# A nanobody against a terminase small subunit

The surface this nanobody covers is mostly helical, with a patch of hydrophobic side chains beside a stretch rich in aspartates. It belongs to the terminase small subunit of an unclassified Caudoviricetes phage.

Target sequence, possibly one domain of the protein: MSIPNLAIRRIRANVTACYLQTQERFEDVINSDQSLKVKRSRLRTLYVQMLTTLSITINVPSLEDLHDMACDLADEIDKELTRVTDELLEEGK

Starting nanobody sequence: EVQLVESGGGLVQTGDSLRLSCAASGSISVSYNTAWFRQAPGKQRELVARVIRAGPTIYADFAKVRFTISRDTAKQTVYLQMSSLRPEDTAVYYCAVRLNGRNYWGQGTQVTVSS

The two are predicted to dock like this:
Amino acid sequence: MSIPNLAIRRIRANVTACYLQTQERFEDVINSDQSLKVKRSRLRTLYVQMLTTLSITINVPSLEDLHDMACDLADEIDKELTRVTDELLEEGK
Amino acid sequence: EVQLVESGGGLVQTGDSLRLSCAASGSISVSYNTAWFRQAPGKQRELVARVIRAGPTIYADFAKVRFTISRDTAKQTVYLQMSSLRPEDTAVYYCAVRLNGRNYWGQGTQVTVSS
């Protein structure tokens, strides 16, 4: 069974746009002078957006590349979120 | 260098439970993005469940109620607890780690569910 070409192109465009926006915002958080508490909040929001992208791309063969890209971005966001969270804990000492 | 090794597969009956294990060694770690996939003869390989490194889990619709992915980072082991097994769950189950833009796969373990 196949999904019609127009439906596939629409879904792919929406997922790609979400991915690119999340990537851009992630880079902005990393490069910003915002407080660690603000950075943590922004990173959590971006992480949830990528988890949503992962959920909607599961087991859709024509979207496998986007699913993999979302996995990779989610891993990078989580790594940075962990780092910021650890630094916040150190500051409270 | 060592790979992912699945175990725990076998022949079971409808309604049974089964726990699959995936041990990682060498330069690959289950603390990364880890997943279980399955492939039945003549079908496409499909994701069963995934654990993102921070701990959130993602499930295919068919697995959401009956299967649970978990991991023990101290043992470098990922588990798939399967309950209420059905004949359509018959497949080779693969453990996978996604790292640095690449998937690493185990050899698979056969699960056969008889009616």

Every structure here, and every verdict on binding, is computed rather than measured. Each mutant is built on and compared with the baseline, the best design so far. Residues are numbered sequentially along each chain, without an antibody numbering scheme. CDR1, CDR2 and CDR3 are the binder's variable loops.

## CDR2 beside target Asp78

According to the structural model, Arg53→Ile decreases binding to the target. Arg53, in CDR2, lies against target Asp75 and Lys79 and forms a salt bridge with Asp78. Isoleucine touches target Asp75 and Asp78 but has no charge to offer them, so the lost bridge is a likely cause. The starting design remains the baseline.

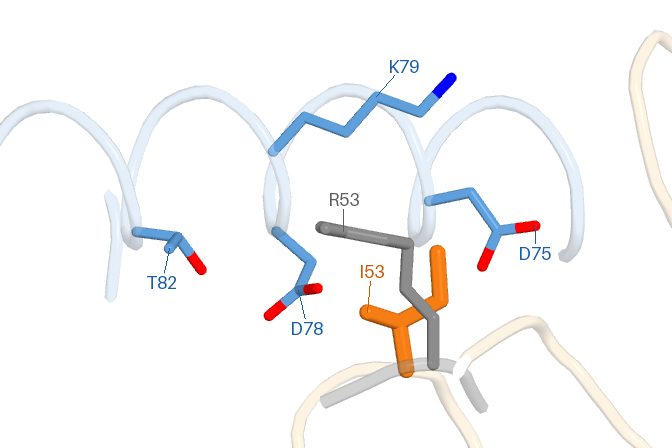
Arg53→Ile beside target Asp75, Asp78, Lys79 and Thr82, with the old side chain gray, the new one orange and target residues blue. Only one of the repeated predictions is pictured each time, with dashes for its possible hydrogen bonds; the text goes by what most predictions agree on, which may be fewer bonds.

Predicted affinity after Ala54→Val stands below that of the baseline. The binder's alanine rests against target Asp78, whereas the larger valine only grazes it. Valine branches close to the backbone and may fit awkwardly here, so alanine stays.

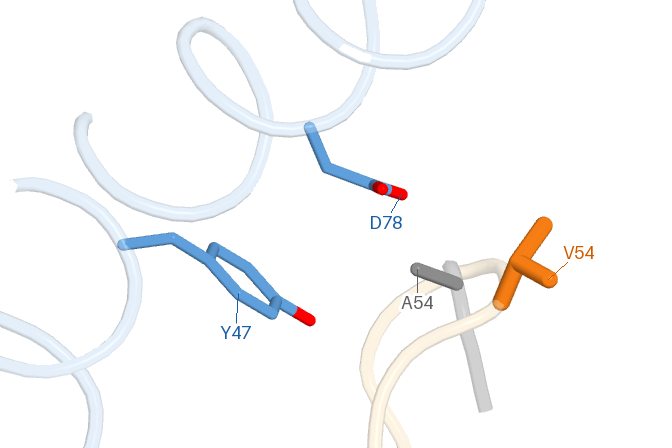
Ala54→Val with target Tyr47 and Asp78.

## The loops along the acidic helix

For the binder carrying Arg50→Ile, Arg98→Pro and Gly101→Thr, the modelled association is strongly disfavored relative to the baseline. Beforehand, Arg50 in CDR2 contacts target Cys71, while in CDR3 Arg98 forms salt bridges with target Asp68 and Asp72, and Gly101 brushes that same Asp72. The mutant cannot be placed reliably on the target and is dropped. Removing positive charge opposite an acidic surface is plausibly costly, but this mutant cannot apportion the blame.

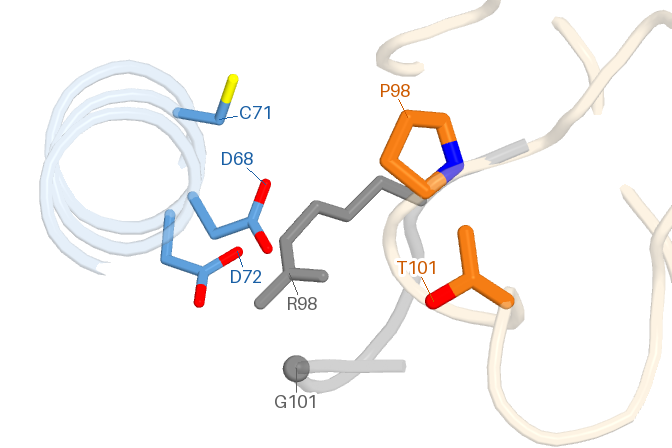
Arg98→Pro and Gly101→Thr, laid onto the earlier design's pose, with target Asp68, Cys71 and Asp72.

The computed affinity conferred by Asn33→Gly, Arg53→Leu and Gly101→Asn trails far behind that of the baseline. In the baseline, CDR1's Asn33 lightly touches target Cys71 and Asp75, and binder Gly101 skims target Asp72. Leucine cannot reproduce binder Arg53's salt bridge, and a new glycine may loosen CDR1. These remain guesses, since the mutant has no trustworthy bound structure. It is set aside.

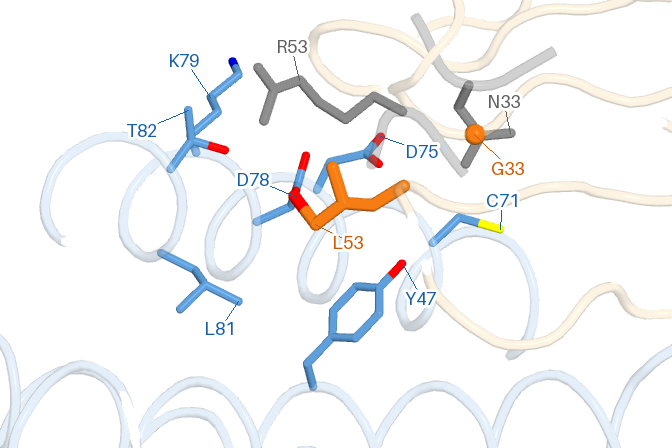
Arg53→Leu and Asn33→Gly, with target residues including Cys71, Asp75, Asp78 and Lys79.

Introducing Arg98→Pro alone into the binder sharply lowers its predicted affinity. Its position on the target becomes uncertain, so this mutation is enough to cause a large loss without changes at binder positions 50 and 101. Proline both removes the charge that pairs with target Asp68 and Asp72 and constrains the backbone, and either could matter.

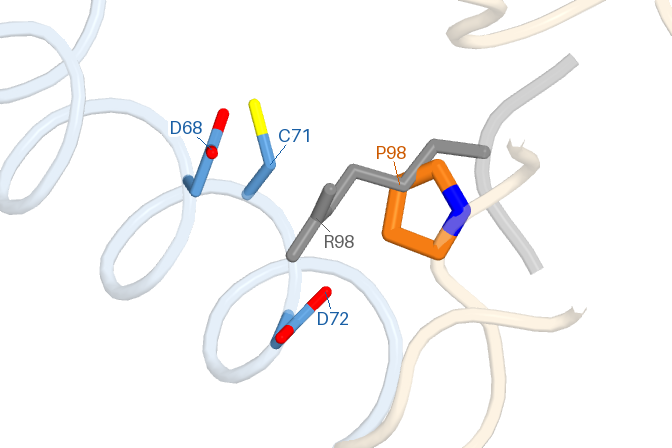
Arg98→Pro with target Asp68, Cys71 and Asp72.

With Arg98→Asn introduced, the expected affinity falls steeply. Again no dependable complex emerges. Asparagine is polar and lacks proline's backbone constraint, which suggests that the shared problem is the loss of a long, positive side chain reaching the target's aspartates. Arg98 stays in the baseline.

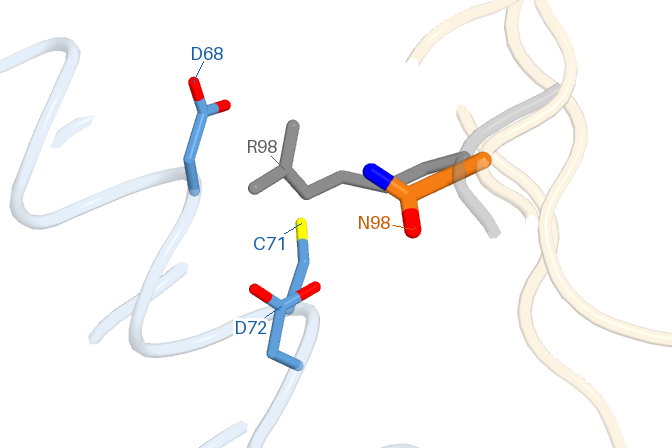
Arg98→Asn, superimposed on the earlier design's pose, with target Asp68, Cys71 and Asp72.

## CDR2 at the hydrophobic patch, and outlying CDR1

In the structural model, Ile52→Phe, Arg53→Lys and Ala54→Arg together increase binding. At binder position 52, isoleucine contacts target Tyr47 and Leu54, while phenylalanine lies against Leu51 and Leu54, natural partners for a nonpolar ring. Binder Lys53 touches target Asp78 without the former salt bridge. That bridge now comes from binder Arg54, which also reaches target Leu81 and hydrogen-bonds to Thr82.

Elsewhere, binder Asn33 gains a hydrogen bond to target Asp75, and binder Arg98 loses its bridge to target Asp68 while keeping the one to Asp72. No single mutation can claim the gain, and all three enter the new baseline.

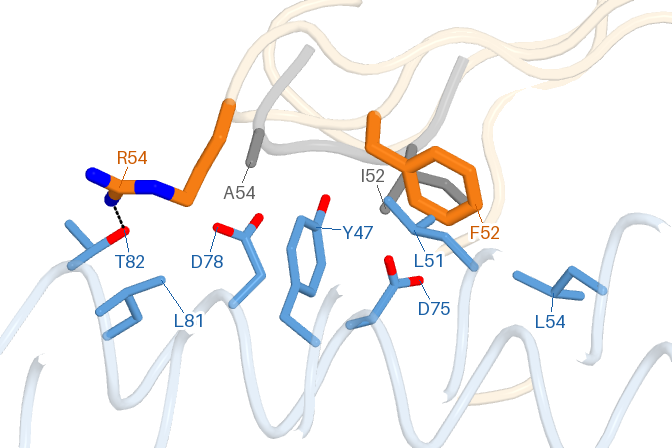
Ile52→Phe and Ala54→Arg, with target residues including Tyr47, Leu51, Leu54, Asp78, Leu81 and Thr82.

Computed affinity after Ile28→Thr stands roughly level with that of the baseline. Neither side chain at this CDR1 position makes lasting contact with the target, which probably explains the indifference. The baseline keeps isoleucine.

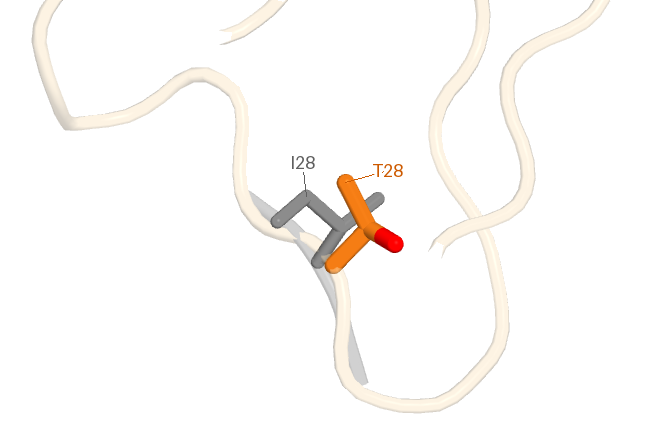
Ile28→Thr, with no target residue near enough to draw.

## Across the hydrophobic and acidic surfaces

For the binder carrying Phe52→Leu, Ile58→Leu and Arg98→Leu, association is predicted to be heavily disfavored. In the baseline, Phe52 meets the target's leucines, and binder Ile58 sits against the target's own Ile58. Both positions stay hydrophobic, whereas leucine at binder position 98 cannot bridge to target Asp72. The earlier Arg98 mutants make that the leading suspect, though no reliable structure confirms it. The baseline is unchanged.

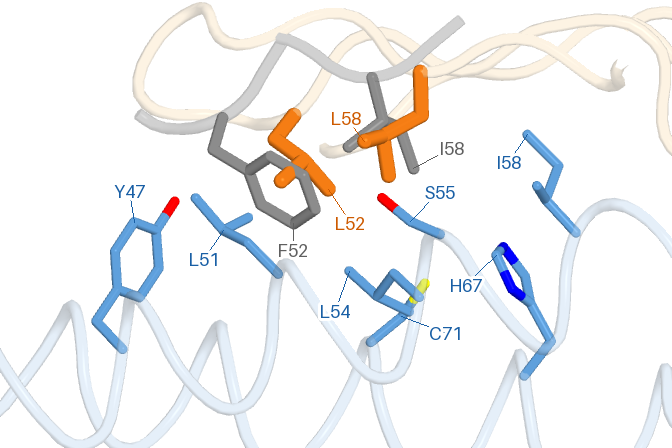
Phe52→Leu and Ile58→Leu, with target residues including Leu51, Leu54, Ile58 and Cys71.

The modelled affinity conferred by Arg98→Asn, now made in the current baseline, trails that baseline by a wide margin. Arginine contacts target Asp68 and pairs with Asp72; with asparagine, the binder finds no convincing placement. The revised CDR2 evidently cannot compensate, and Arg98 is retained.

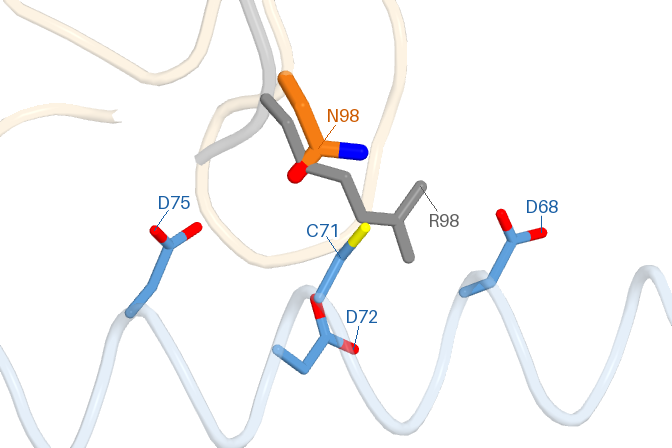
Arg98→Asn with target Asp68, Cys71, Asp72 and Asp75.

Introducing Phe52→Lys, Arg54→Lys and Tyr59→Arg greatly lowers the binder's expected affinity. Binder Lys52 would put a charge against target Leu51 and Leu54, and Lys54 might not reproduce arginine's bonds to target Asp78 and Thr82. Binder Tyr59 has only a glancing contact with target Ile58 to lose. Burying a charge is a plausible cause, but the bound geometry is unresolved and the effects cannot be separated. None of the mutations is kept.

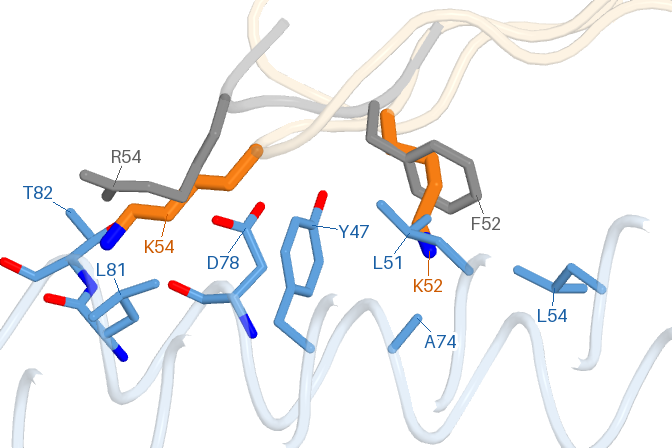
Phe52→Lys and Arg54→Lys, laid onto the earlier design's pose, with target residues including Leu51, Leu54, Asp78 and Thr82.

With Asn33→Val, Arg54→Val and Arg98→Lys introduced, predicted affinity falls a long way. Valine side chains cannot supply the hydrogen bond from binder Asn33 to target Asp75, or the polar links from binder Arg54 to target Asp78 and Thr82. Lysine preserves the charge at binder position 98 but is shorter than arginine. The mutant yields no credible complex and is discarded, leaving open whether lysine alone would serve there.

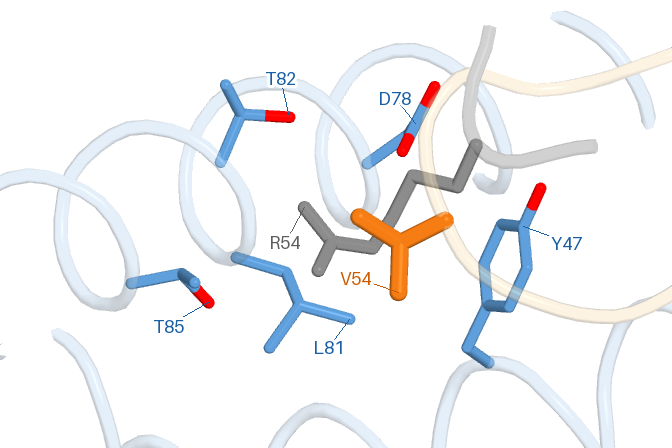
Arg54→Val with target Tyr47, Asp78, Leu81, Thr82 and Thr85.

## CDR2 between target Tyr47 and Thr82

According to the model, Pro56→Ala increases binding to the target. The binder's proline contacts target Tyr47 and Leu51, and alanine keeps only Tyr47. Nearby, binder Lys53 exchanges its packing against target Asp78 for a backbone hydrogen bond to it. The reduced contact at position 56 does not explain the gain; perhaps removing proline lets the loop settle more favorably. Ala56 joins the baseline.

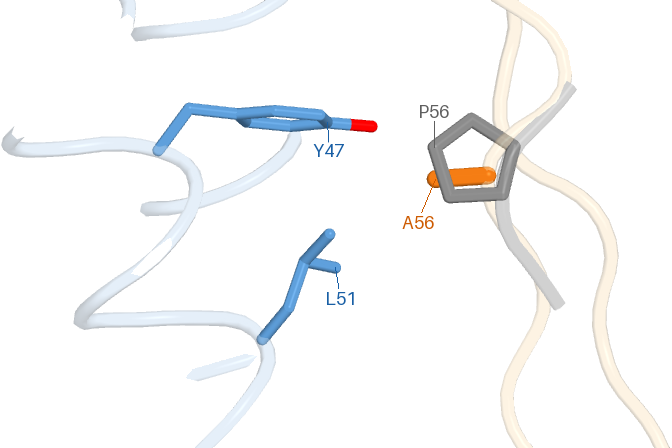
Pro56→Ala with target Tyr47 and Leu51.

Predicted affinity after Lys53→Ile stands above that of the baseline. Isoleucine preserves the backbone hydrogen bond to target Asp78 and adds close contact with Asp75, Asp78 and Lys79, so it is carried forward.

Recall that isoleucine at this position is unfavorable in the starting design. There it replaces an arginine that bridges to target Asp78. Here it replaces a lysine with no such bridge, and binder Arg54 supplies a positive charge next door, which may free position 53 to contribute through shape.

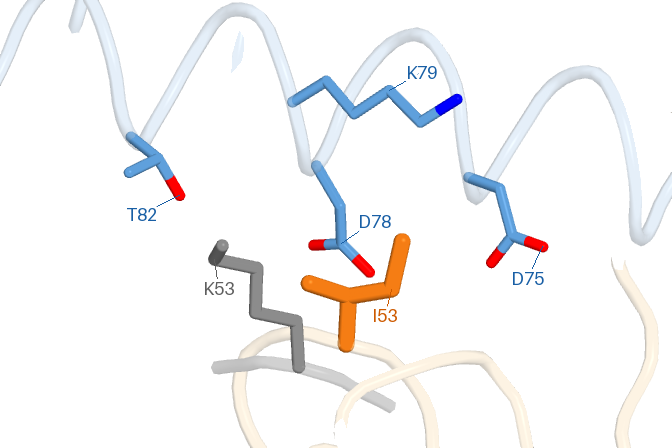
Lys53→Ile with target Asp75, Asp78, Lys79 and Thr82.

The computed affinity conferred by Phe52→Leu about equals that of the baseline. By now the binder's phenylalanine touches target Cys71 and Ala74 as well as Leu51 and Leu54. Leucine contacts target Tyr47 and Leu54, while binder Ala56 picks up target Leu51 and binder Ile58 picks up target Leu54. The hydrophobic contacts seem to redistribute at little cost, which also argues against this mutation causing the earlier triple-leucine loss. Phe52 stays.

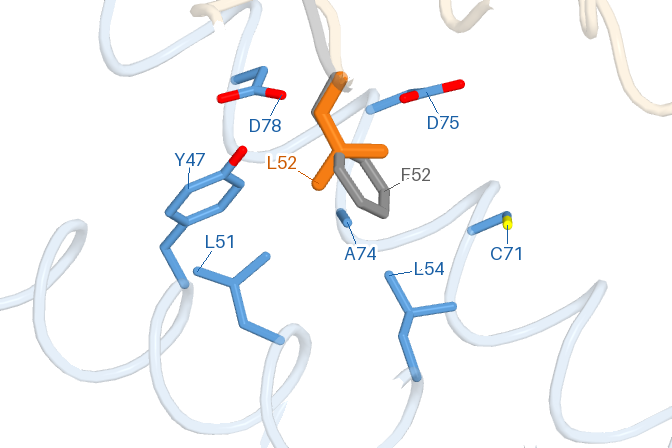
Phe52→Leu, with target residues including Tyr47, Leu51, Leu54, Cys71 and Ala74.

With Arg54→Lys introduced, modelled affinity falls. In this baseline the arginine no longer shows a salt bridge, but lies against target Asp78 and Leu81 and hydrogen-bonds to Thr82. Lysine touches target Asp78 and Thr82 and makes a backbone hydrogen bond to Asp78, giving up the Leu81 contact and the Thr82 hydrogen bond. Binder Ile53 also loses its packing and backbone bond with target Asp78. Since the charge is unchanged, arginine's reach and broad hydrogen-bonding head probably make the difference, and it is retained.

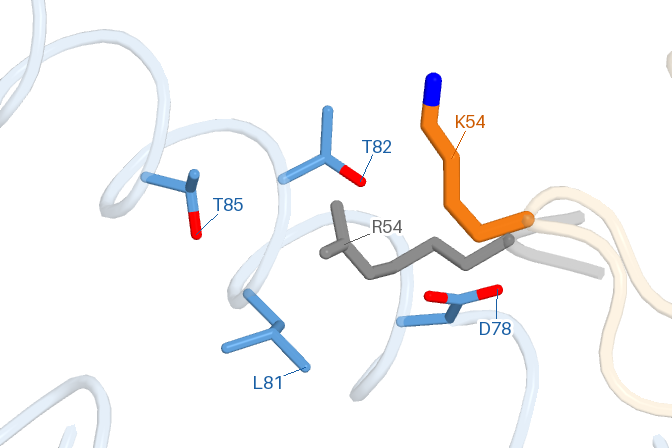
Arg54→Lys with target Asp78, Leu81, Thr82 and Thr85.

## The whole interface

The best design carries Ile52→Phe, Arg53→Ile, Ala54→Arg and Pro56→Ala. It is predicted to bind far better than the starting nanobody, and its interface is modelled with confidence.

Final sequence: EVQLVESGGGLVQTGDSLRLSCAASGSISVSYNTAWFRQAPGKQRELVARVFIRGATIYADFAKVRFTISRDTAKQTVYLQMSSLRPEDTAVYYCAVRLNGRNYWGQGTQVTVSS

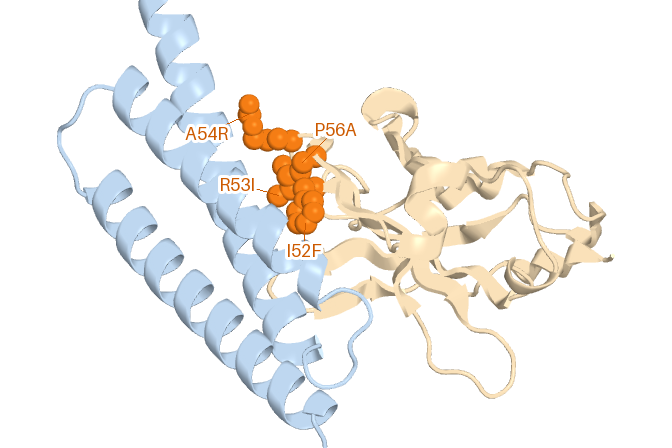
The final complex, with the target pale blue, the binder pale orange and side chains that differ from the start as orange spheres.

The predictions favor a binder that serves both the acidic and the hydrophobic surface. Along the acidic helix, they favor arginine at binder position 98, facing target Asp68 and Asp72, and at position 54, reaching target Asp78, Leu81 and Thr82. With Arg54 in place, they prefer isoleucine to lysine at binder position 53 and alanine to proline at 56. For the hydrophobic patch, binder position 52 suits a sizeable nonpolar side chain, either phenylalanine or leucine.

Supporting contacts, none tested in isolation, join binder Asn33 to target Asp75, binder Arg50 to target Cys71, and binder Ile58 and framework Leu47 to target Ile58. Leu47 also makes a backbone hydrogen bond to target Asn59.

Above all, the predictions disfavor replacing binder Arg98 with an uncharged residue. They also argue against valine or lysine at position 54, against removing the charge near target Asp78 without supplying another, and, less certainly, against placing a charge in the hydrophobic patch.